Engineer: The target is a bacterial iron-sulfur cluster assembly protein: MSESISREEVLETLKKVRHPEIARTLVELGMIRDVEVDGGTVTVTMALPFPTVPIQDYLAQIVIDAVSESSDELKVKVEFVEMTPEEKANFFKMAREGWIGPI

The starting nanobody, numbered sequentially along its chain, is: QVQLVESGGGLVQAGGSLRLSCAASGSSGIISTMGWYRQAPGKERELVAAIGINYGIIYYADSVKGRFTISRDNAKNTVYLQMNSLKPEDTAVYYCAASLYFEREVYWGQGTQVTVSS

Predicted complex (target, then binder):
Amino acid sequence: MSESISREEVLETLKKVRHPEIARTLVELGMIRDVEVDGGTVTVTMALPFPTVPIQDYLAQIVIDAVSESSDELKVKVEFVEMTPEEKANFFKMAREGWIGPI
Amino acid sequence: QVQLVESGGGLVQAGGSLRLSCAASGSSGIISTMGWYRQAPGKERELVAAIGINYGIIYYADSVKGRFTISRDNAKNTVYLQMNSLKPEDTAVYYCAASLYFEREVYWGQGTQVTVSS
């Protein structure tokens, strides 16, 4: 119960989570904006290049699964925000380079 | 199951333009990529252009770069291929293709003939 899960430990875990369509991690893509740890609750704020994307629930689930591997007791929430123009530019540069598509 | 309906093919003189459309319907799955392949008689089907539905990332074959433009209307699950500066070498049956997340199968339209006369 009293084991602290640090923000930094969660971030290290998230550095390993890969995007399903782009040969990059979510962190490399700038898709992890913030992590808050409050007791047994971890809130991950993800940044998207648009207000919404079709697979955002799947993206949330792979983040939740990754963070939950460290403890069954954690409650993990994902929230979404839109990227800034600079973040979008960096995202699209990497996404074009690493796109697993086309068909 | 996804159904793909193509339109816009036809006969055009070299230097002309055509616009192909492909509307997707039927499946409750999430489409990941849509695009266009073409096949000329006696040749293998080749990828012409594709667009990722989440982020709008685009691929073009080298042979069509600068002449063809792929675009999408996410509200209608429809992609378009604007084909400009057409050459006789572009003559082929053009097939719309789509893939869904977590499925290995690529879904195909019936094909639409594009014929470019010299």

Analyst: All the structures and changes in binding here are predictions, not measurements.

Engineer: What does the binder mutation Y101F do in CDR3?

Analyst: Predicted binding is about unchanged. The tyrosine hydrogen-bonds to target E21 and rests against I55. Phenylalanine lacks the hydroxyl and instead meets target I22, A95 and W99, but the whole nanobody sits differently, so this says little about that bond's value. The starting design remains the current lead.

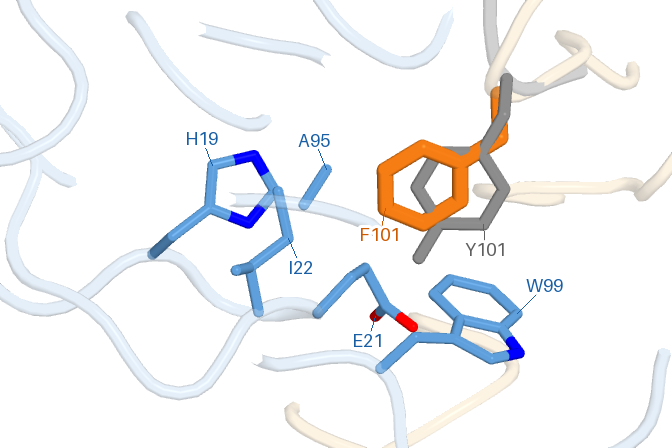
Y101F near target E21, I22, A95 and W99, with the old binder laid onto the new pose (old side chain gray, new orange, target residues blue). These views use one predicted model apiece and draw its polar contacts as dashes; only those that persist from model to model count as bonds in the text.

Engineer: How about T33R, in CDR1?

Analyst: The predicted effect is neutral. Arginine keeps threonine's contacts with target W99 and I103 and adds a hydrogen bond to the backbone of E21. Meanwhile, binder N54 loses its bond to the backbone of target I55. The two may cancel, and threonine stays.

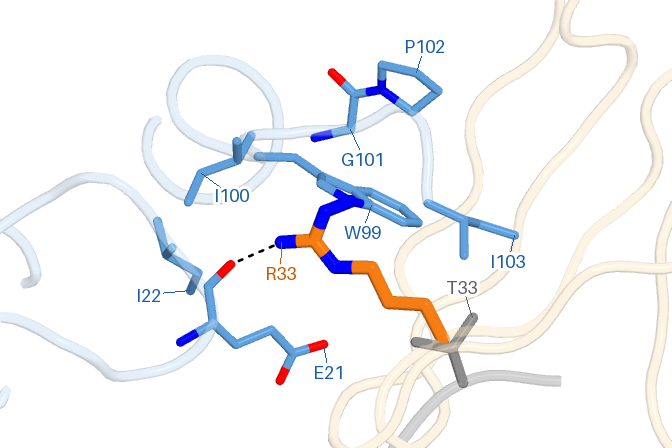
T33R with target E21, I22 and W99 through I103.

Engineer: The next trial combines T33W, I51V in CDR2 and A97W in CDR3.

Analyst: That brings a large predicted loss, with no reliable placement of the binder. Binder T33 lies against target W99 and I103, while binder I51 only grazes W99 and A97 grazes I103. Two tryptophans may crowd this end of the target, but the three mutations can't be judged separately.

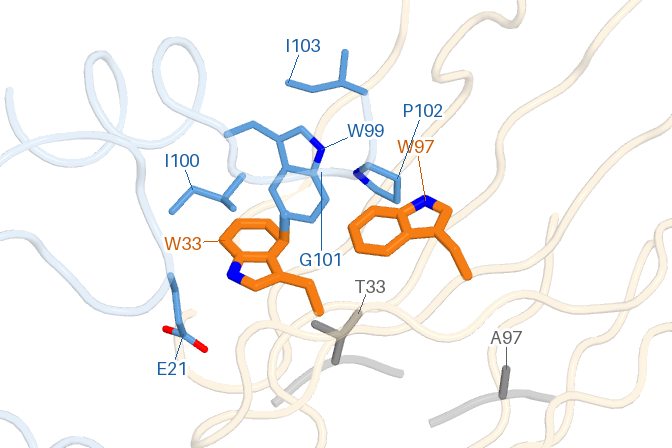
T33W and A97W with target E21 and W99 through I103.

Engineer: And I51N alone?

Analyst: The predicted effect is strongly negative, and the complex has no dependable pose. The isoleucine's faint contact with target W99 doesn't explain that. This position usually points into a nanobody's core, so a polar asparagine might unsettle the base of CDR2.

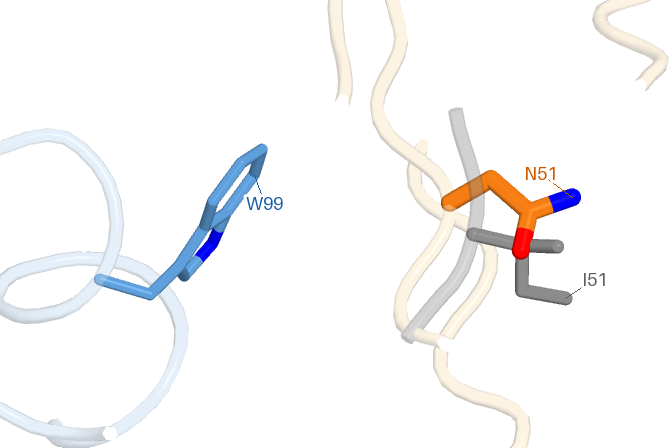
I51N beside target W99.

Engineer: Further along CDR2, what about N54H?

Analyst: A large predicted loss follows. The asparagine fits against target P54 and I55, hydrogen-bonding to E21 and to the backbone of I55. With histidine, no convincing complex emerges. Its larger ring probably can't reproduce the geometry of that compact amide.

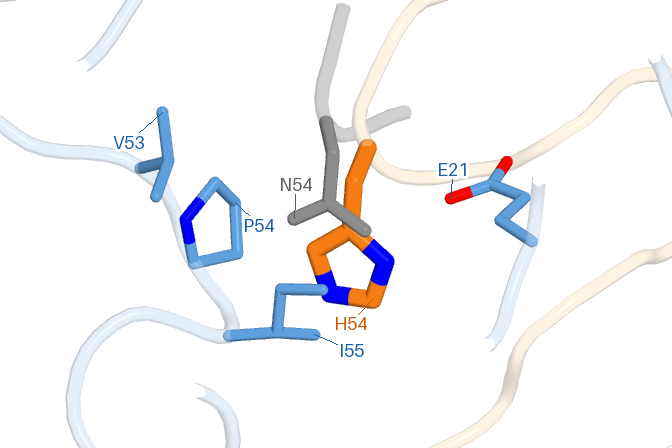
N54H with target E21, V53, P54 and I55.

Engineer: Take S32D, I57E and Y101L together, one in each CDR.

Analyst: They give a large predicted loss and leave the pose unresolved. Binder S32 just reaches target E21, so aspartate could put like charges together. Glutamate replaces an isoleucine nestled against target A95, R96 and W99, and leucine can't make the tyrosine's bond to E21. Any of these could contribute.

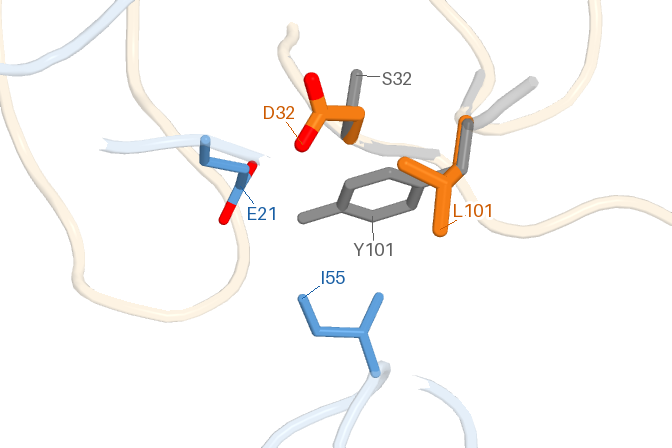
Y101L and S32D near target E21 and I55, with the variant laid onto the earlier design's pose.

Engineer: What happens with Y55T in CDR2?

Analyst: The predicted effect is sharply negative, with no trustworthy pose. The tyrosine hydrogen-bonds to target H19 and fills a largely hydrophobic pocket lined by H19, I22, P49, F50, V53 and F91. Threonine also has a hydroxyl, but is presumably much too short to fill that space.

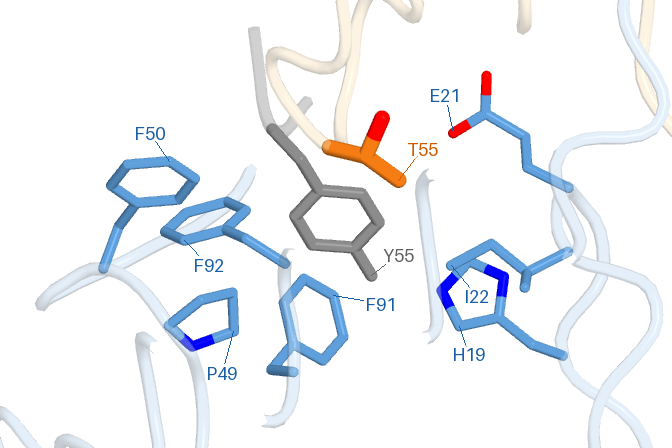
Y55T with target H19, E21, I22, P49, F50, F91 and F92.

Engineer: Back in CDR1, what does T33Q do?

Analyst: It yields a predicted gain. Glutamine retains the contacts with target W99 and I103, adds P102, and hydrogen-bonds to the backbone of I103. Its longer amide side chain seems suited to the exposed backbone of the target's C-terminal tail. This variant becomes the current lead.

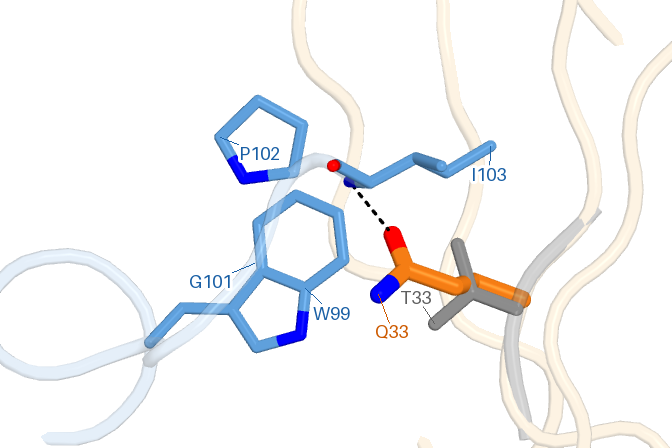
T33Q with target W99, G101, P102 and I103.

Engineer: On that background, what about Y55F?

Analyst: The result is a predicted loss. The ring stays against target H19, P49, V53 and F91, but loses the hydrogen bond to H19 and the contacts with E21 and I22. Both it and binder I30 pick up contact with target I55, apparently without making up the difference here. Tyrosine stays.

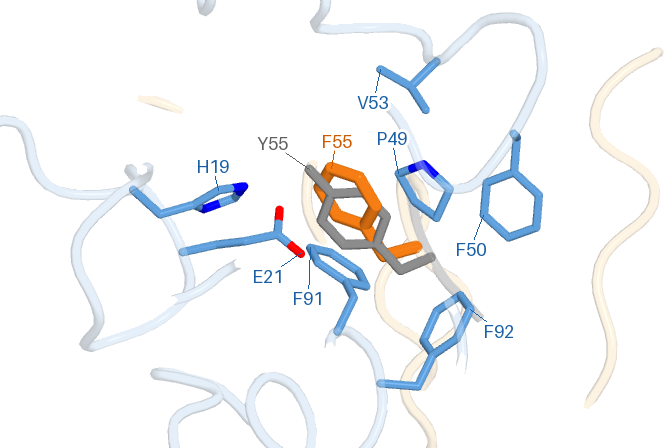
Y55F with target H19, E21, P49, F50, V53, F91 and F92.

Engineer: And Y59G, also in CDR2?

Analyst: Its predicted effect is negative. The tyrosine leans on target P102, whereas glycine merely brushes W99. Aromatic rings stack well on proline, so losing that contact may matter, and glycine could also loosen the binder's strand.

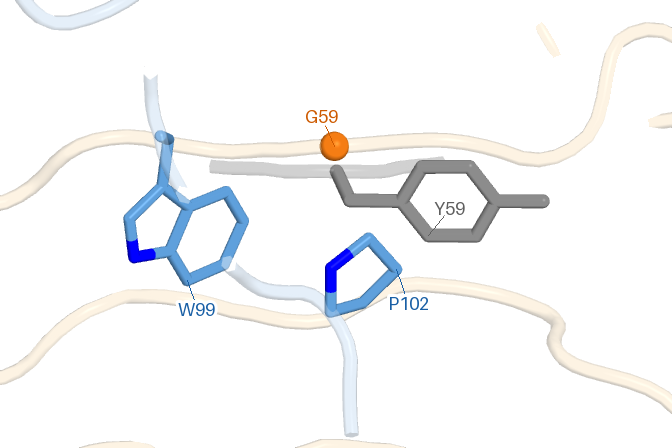
Y59G near target W99 and P102.

Engineer: What does I57D do by itself?

Analyst: It causes a large predicted loss, and the binder finds no credible pose. Isoleucine covers target A95 and R96, in a helix, and W99 just beyond. The arginine might look like a partner for aspartate, but this patch seems to need nonpolar cover. That would also fit the earlier trial containing I57E.

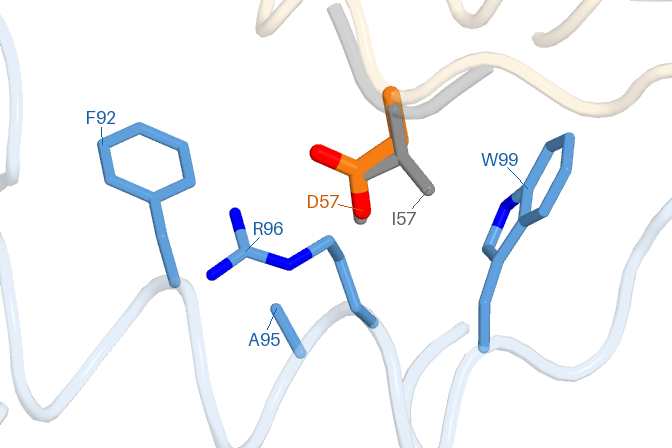
I57D near target F92, A95, R96 and W99, with the variant laid onto the earlier design's pose.

Engineer: Next are A50K and I57L in CDR2, along with Y101L.

Analyst: Together they give a predicted gain and become the current lead. Where alanine touched target I103, lysine also lies along W99 and hydrogen-bonds to the I103 backbone. Binder L57 keeps isoleucine's contacts and adds target F92. Binder L101 gives up the bond to target E21 and the contact with I55, settling against P20, E21 and Y58.

Engineer: Does anything else shift?

Analyst: Binder S32 now hydrogen-bonds to target E21, and binder I30 gains contact with target I55. Binder Q33 moves its backbone bond from target I103 to I100, and both it and binder L47 leave target P102. Broader nonpolar contact with alternative hydrogen bonds may explain the result, but no single mutation can take the credit.

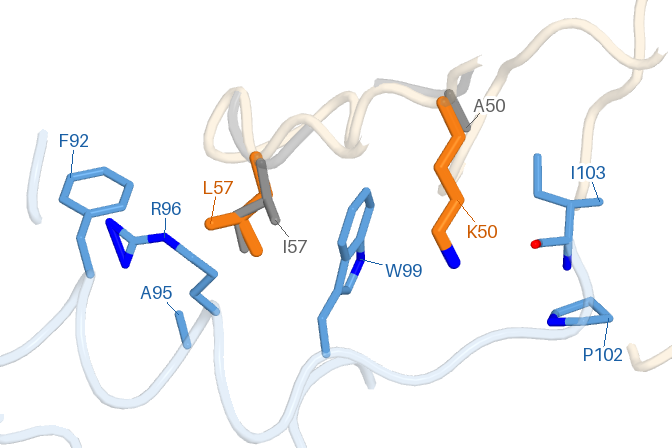
I57L and A50K with target F92, A95, R96, W99, P102 and I103.

Engineer: With those in place, how does Y59L fare?

Analyst: There is no real predicted change. In the current lead, binder Y59 is no longer against target P102 and only skims W99, as does leucine. The ring seems to have little interface work left to do here. The mutation isn't kept.

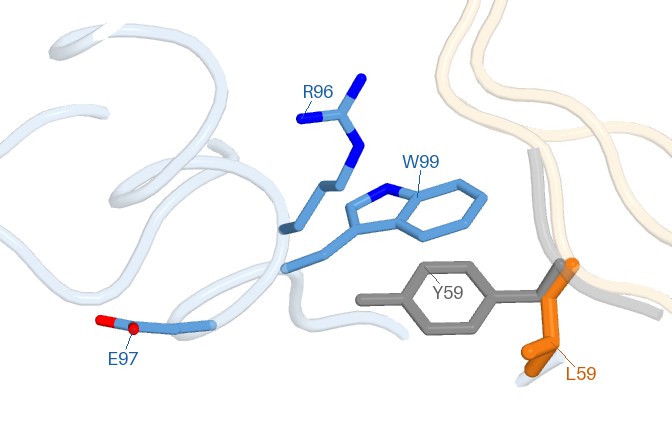
Y59L near target R96, E97 and W99.

Engineer: Consider Y55V with two CDR3 mutations, F102L and V106M.

Analyst: The set produces a large predicted loss. Valine reaches only target E21 and I22, giving up the H19 bond and most of the pocket. Binder L102 keeps target Y58 but loses P20, M106 keeps target I103 but loses P102, and binder A97 comes off I103. Given Y55T, I suspect the emptied pocket, though this trial doesn't isolate it.

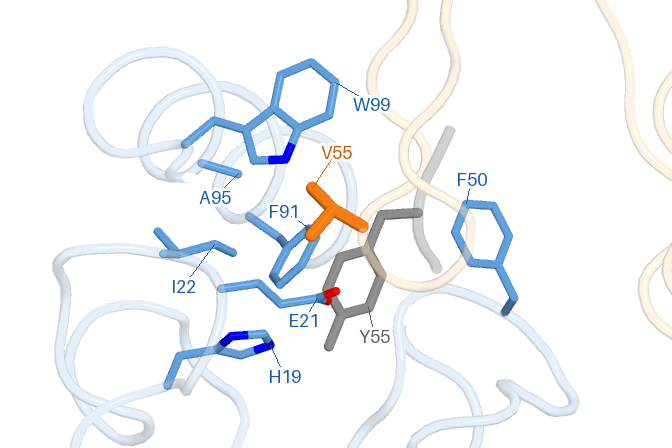
Y55V with target H19, E21, I22, F50, F91, A95 and W99.

Engineer: What about Y55F again, now on the current lead?

Analyst: This time the predicted effect is neutral. Phenylalanine loses the bond to target H19 and the contacts with I22, F50 and F92, but picks up M31 and I55. Binder Q33 regains its bond to the target I103 backbone, while binder N54 loses its bond to target I55. The hydroxyl's value seems to depend on the background, with the ring mattering more. Tyrosine is retained.

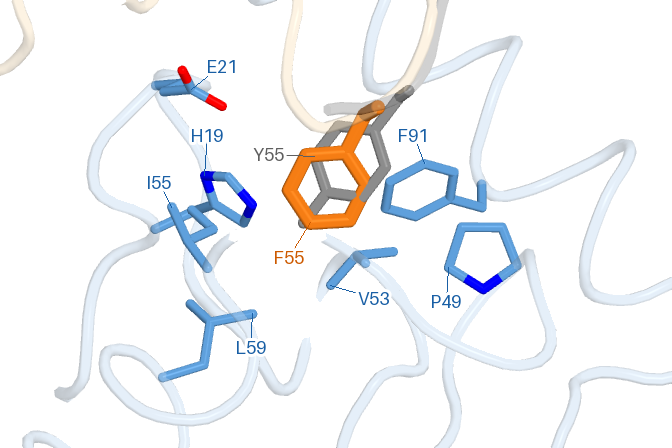
Y55F with target H19, E21, P49, V53, I55, L59 and F91.

Engineer: Another trial has the reversal K50A, plus S99R and V106N in CDR3.

Analyst: That comes out as a predicted loss. Alanine gives up lysine's grip on target I103 and hardly reaches W99. Binder R99 and N106 both touch target I103, but lose the P102 contacts of serine and valine. The bonds from binder S32 to target E21 and from binder Q33 to target I100 disappear, although framework Y37 gains one to the I103 backbone. A looser hold on the tail is plausible, but can't be pinned on one mutation.

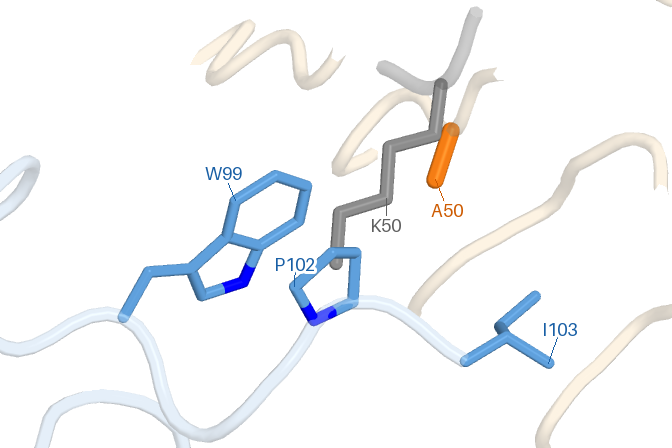
K50A with target W99, P102 and I103.

Engineer: How does F102L do alone?

Analyst: The predicted effect is positive, making this the current lead. Leucine touches target P20 and Y58, just as phenylalanine does, so the local contacts don't explain it. Elsewhere, binder Q33 adds contact with target G101 and a bond to the I103 backbone. The smaller side chain may let the nanobody settle closer to the tail. This also suggests that F102L wasn't the problem in the trial with Y55V.

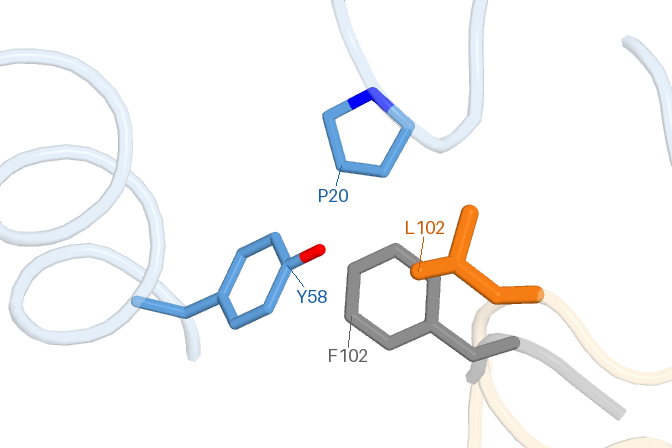
F102L with target P20 and Y58.

Engineer: What about Q33R, Y55M and L101Q together?

Analyst: The predicted loss is large, and no pose can be trusted. Binder Q33 had backbone bonds to target I100 and I103, Y55 filled the pocket at target H19, and L101 lay against target P20, E21 and Y58. Arginine at 33 was tolerated earlier, in place of threonine. Losing the aromatic ring at 55 is a likely contributor, but the effects are entangled.

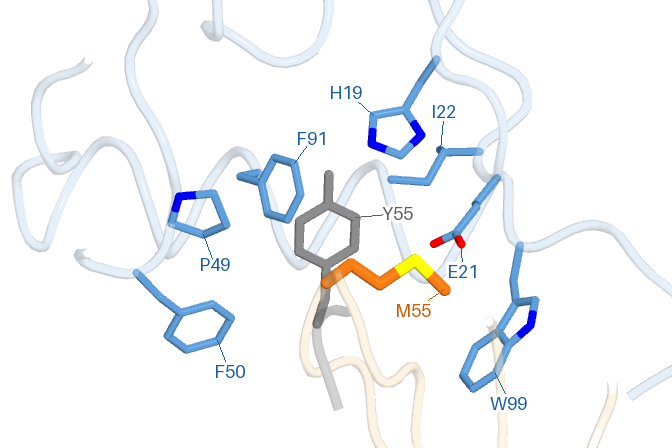
Y55M with target H19, E21, I22, P49, F50, F91 and W99.

Engineer: And L101H on its own?

Analyst: Histidine brings a predicted loss. It keeps target P20 and Y58 but trades E21 for I55. Binder I30 gains target P54, while binder N54 loses its close packing against target E21 and binder L102 comes off P20. The polar ring may fit less well beside its neighbors in this background, so leucine stays.

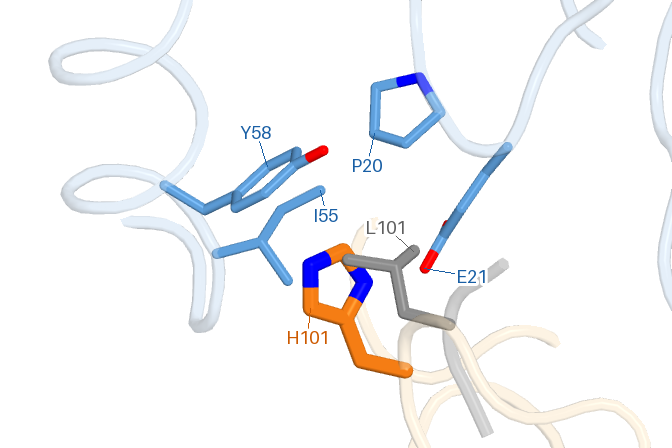
L101H with target P20, E21, I55 and Y58.

Engineer: Which design is best overall?

Analyst: The one carrying T33Q, A50K, I57L, Y101L and F102L. It shows a large predicted gain over the start, and its interface is modelled with confidence. Its sequence is: QVQLVESGGGLVQAGGSLRLSCAASGSSGIISQMGWYRQAPGKERELVAKIGINYGLIYYADSVKGRFTISRDNAKNTVYLQMNSLKPEDTAVYYCAASLLLEREVYWGQGTQVTVSS

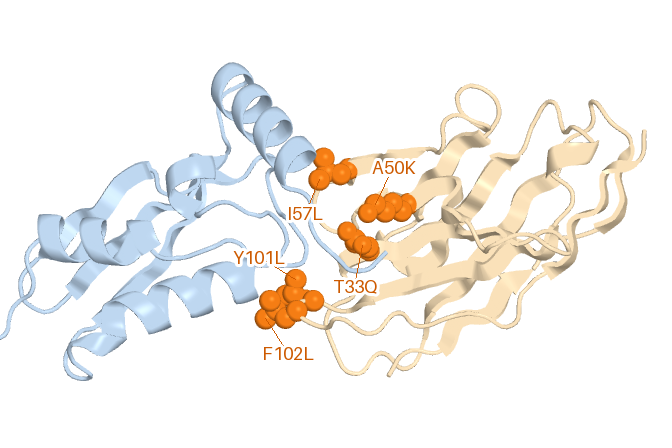
The whole final complex, with the target pale blue, the binder pale orange and the side chains that differ from the start as orange spheres.

Engineer: So what does this target want from a binder?

Analyst: The predictions favor an aromatic ring at binder position 55, filling the pocket around target H19, P49, V53 and F91. Tyrosine is the safer choice and also hydrogen-bonds to H19. Beside it, the compact N54 bonds to target E21 and the I55 backbone, with binder S32 supplying another bond to E21.

Along the target's tail, from W99 to I103, they favor long side chains with polar tips that reach the backbone: binder Q33 and K50. Leucines suit binder position 57, over target F92, A95, R96 and W99, and positions 101 and 102, against target P20 and Y58. K50, L57 and L101 are supported only as a group.

The predictions argue against small side chains at binder position 55, acids at 57, histidine at 54 or 101, asparagine at 51 and glycine at 59. Paired tryptophans near the target's tail are suspect too, though they appear only alongside another mutation.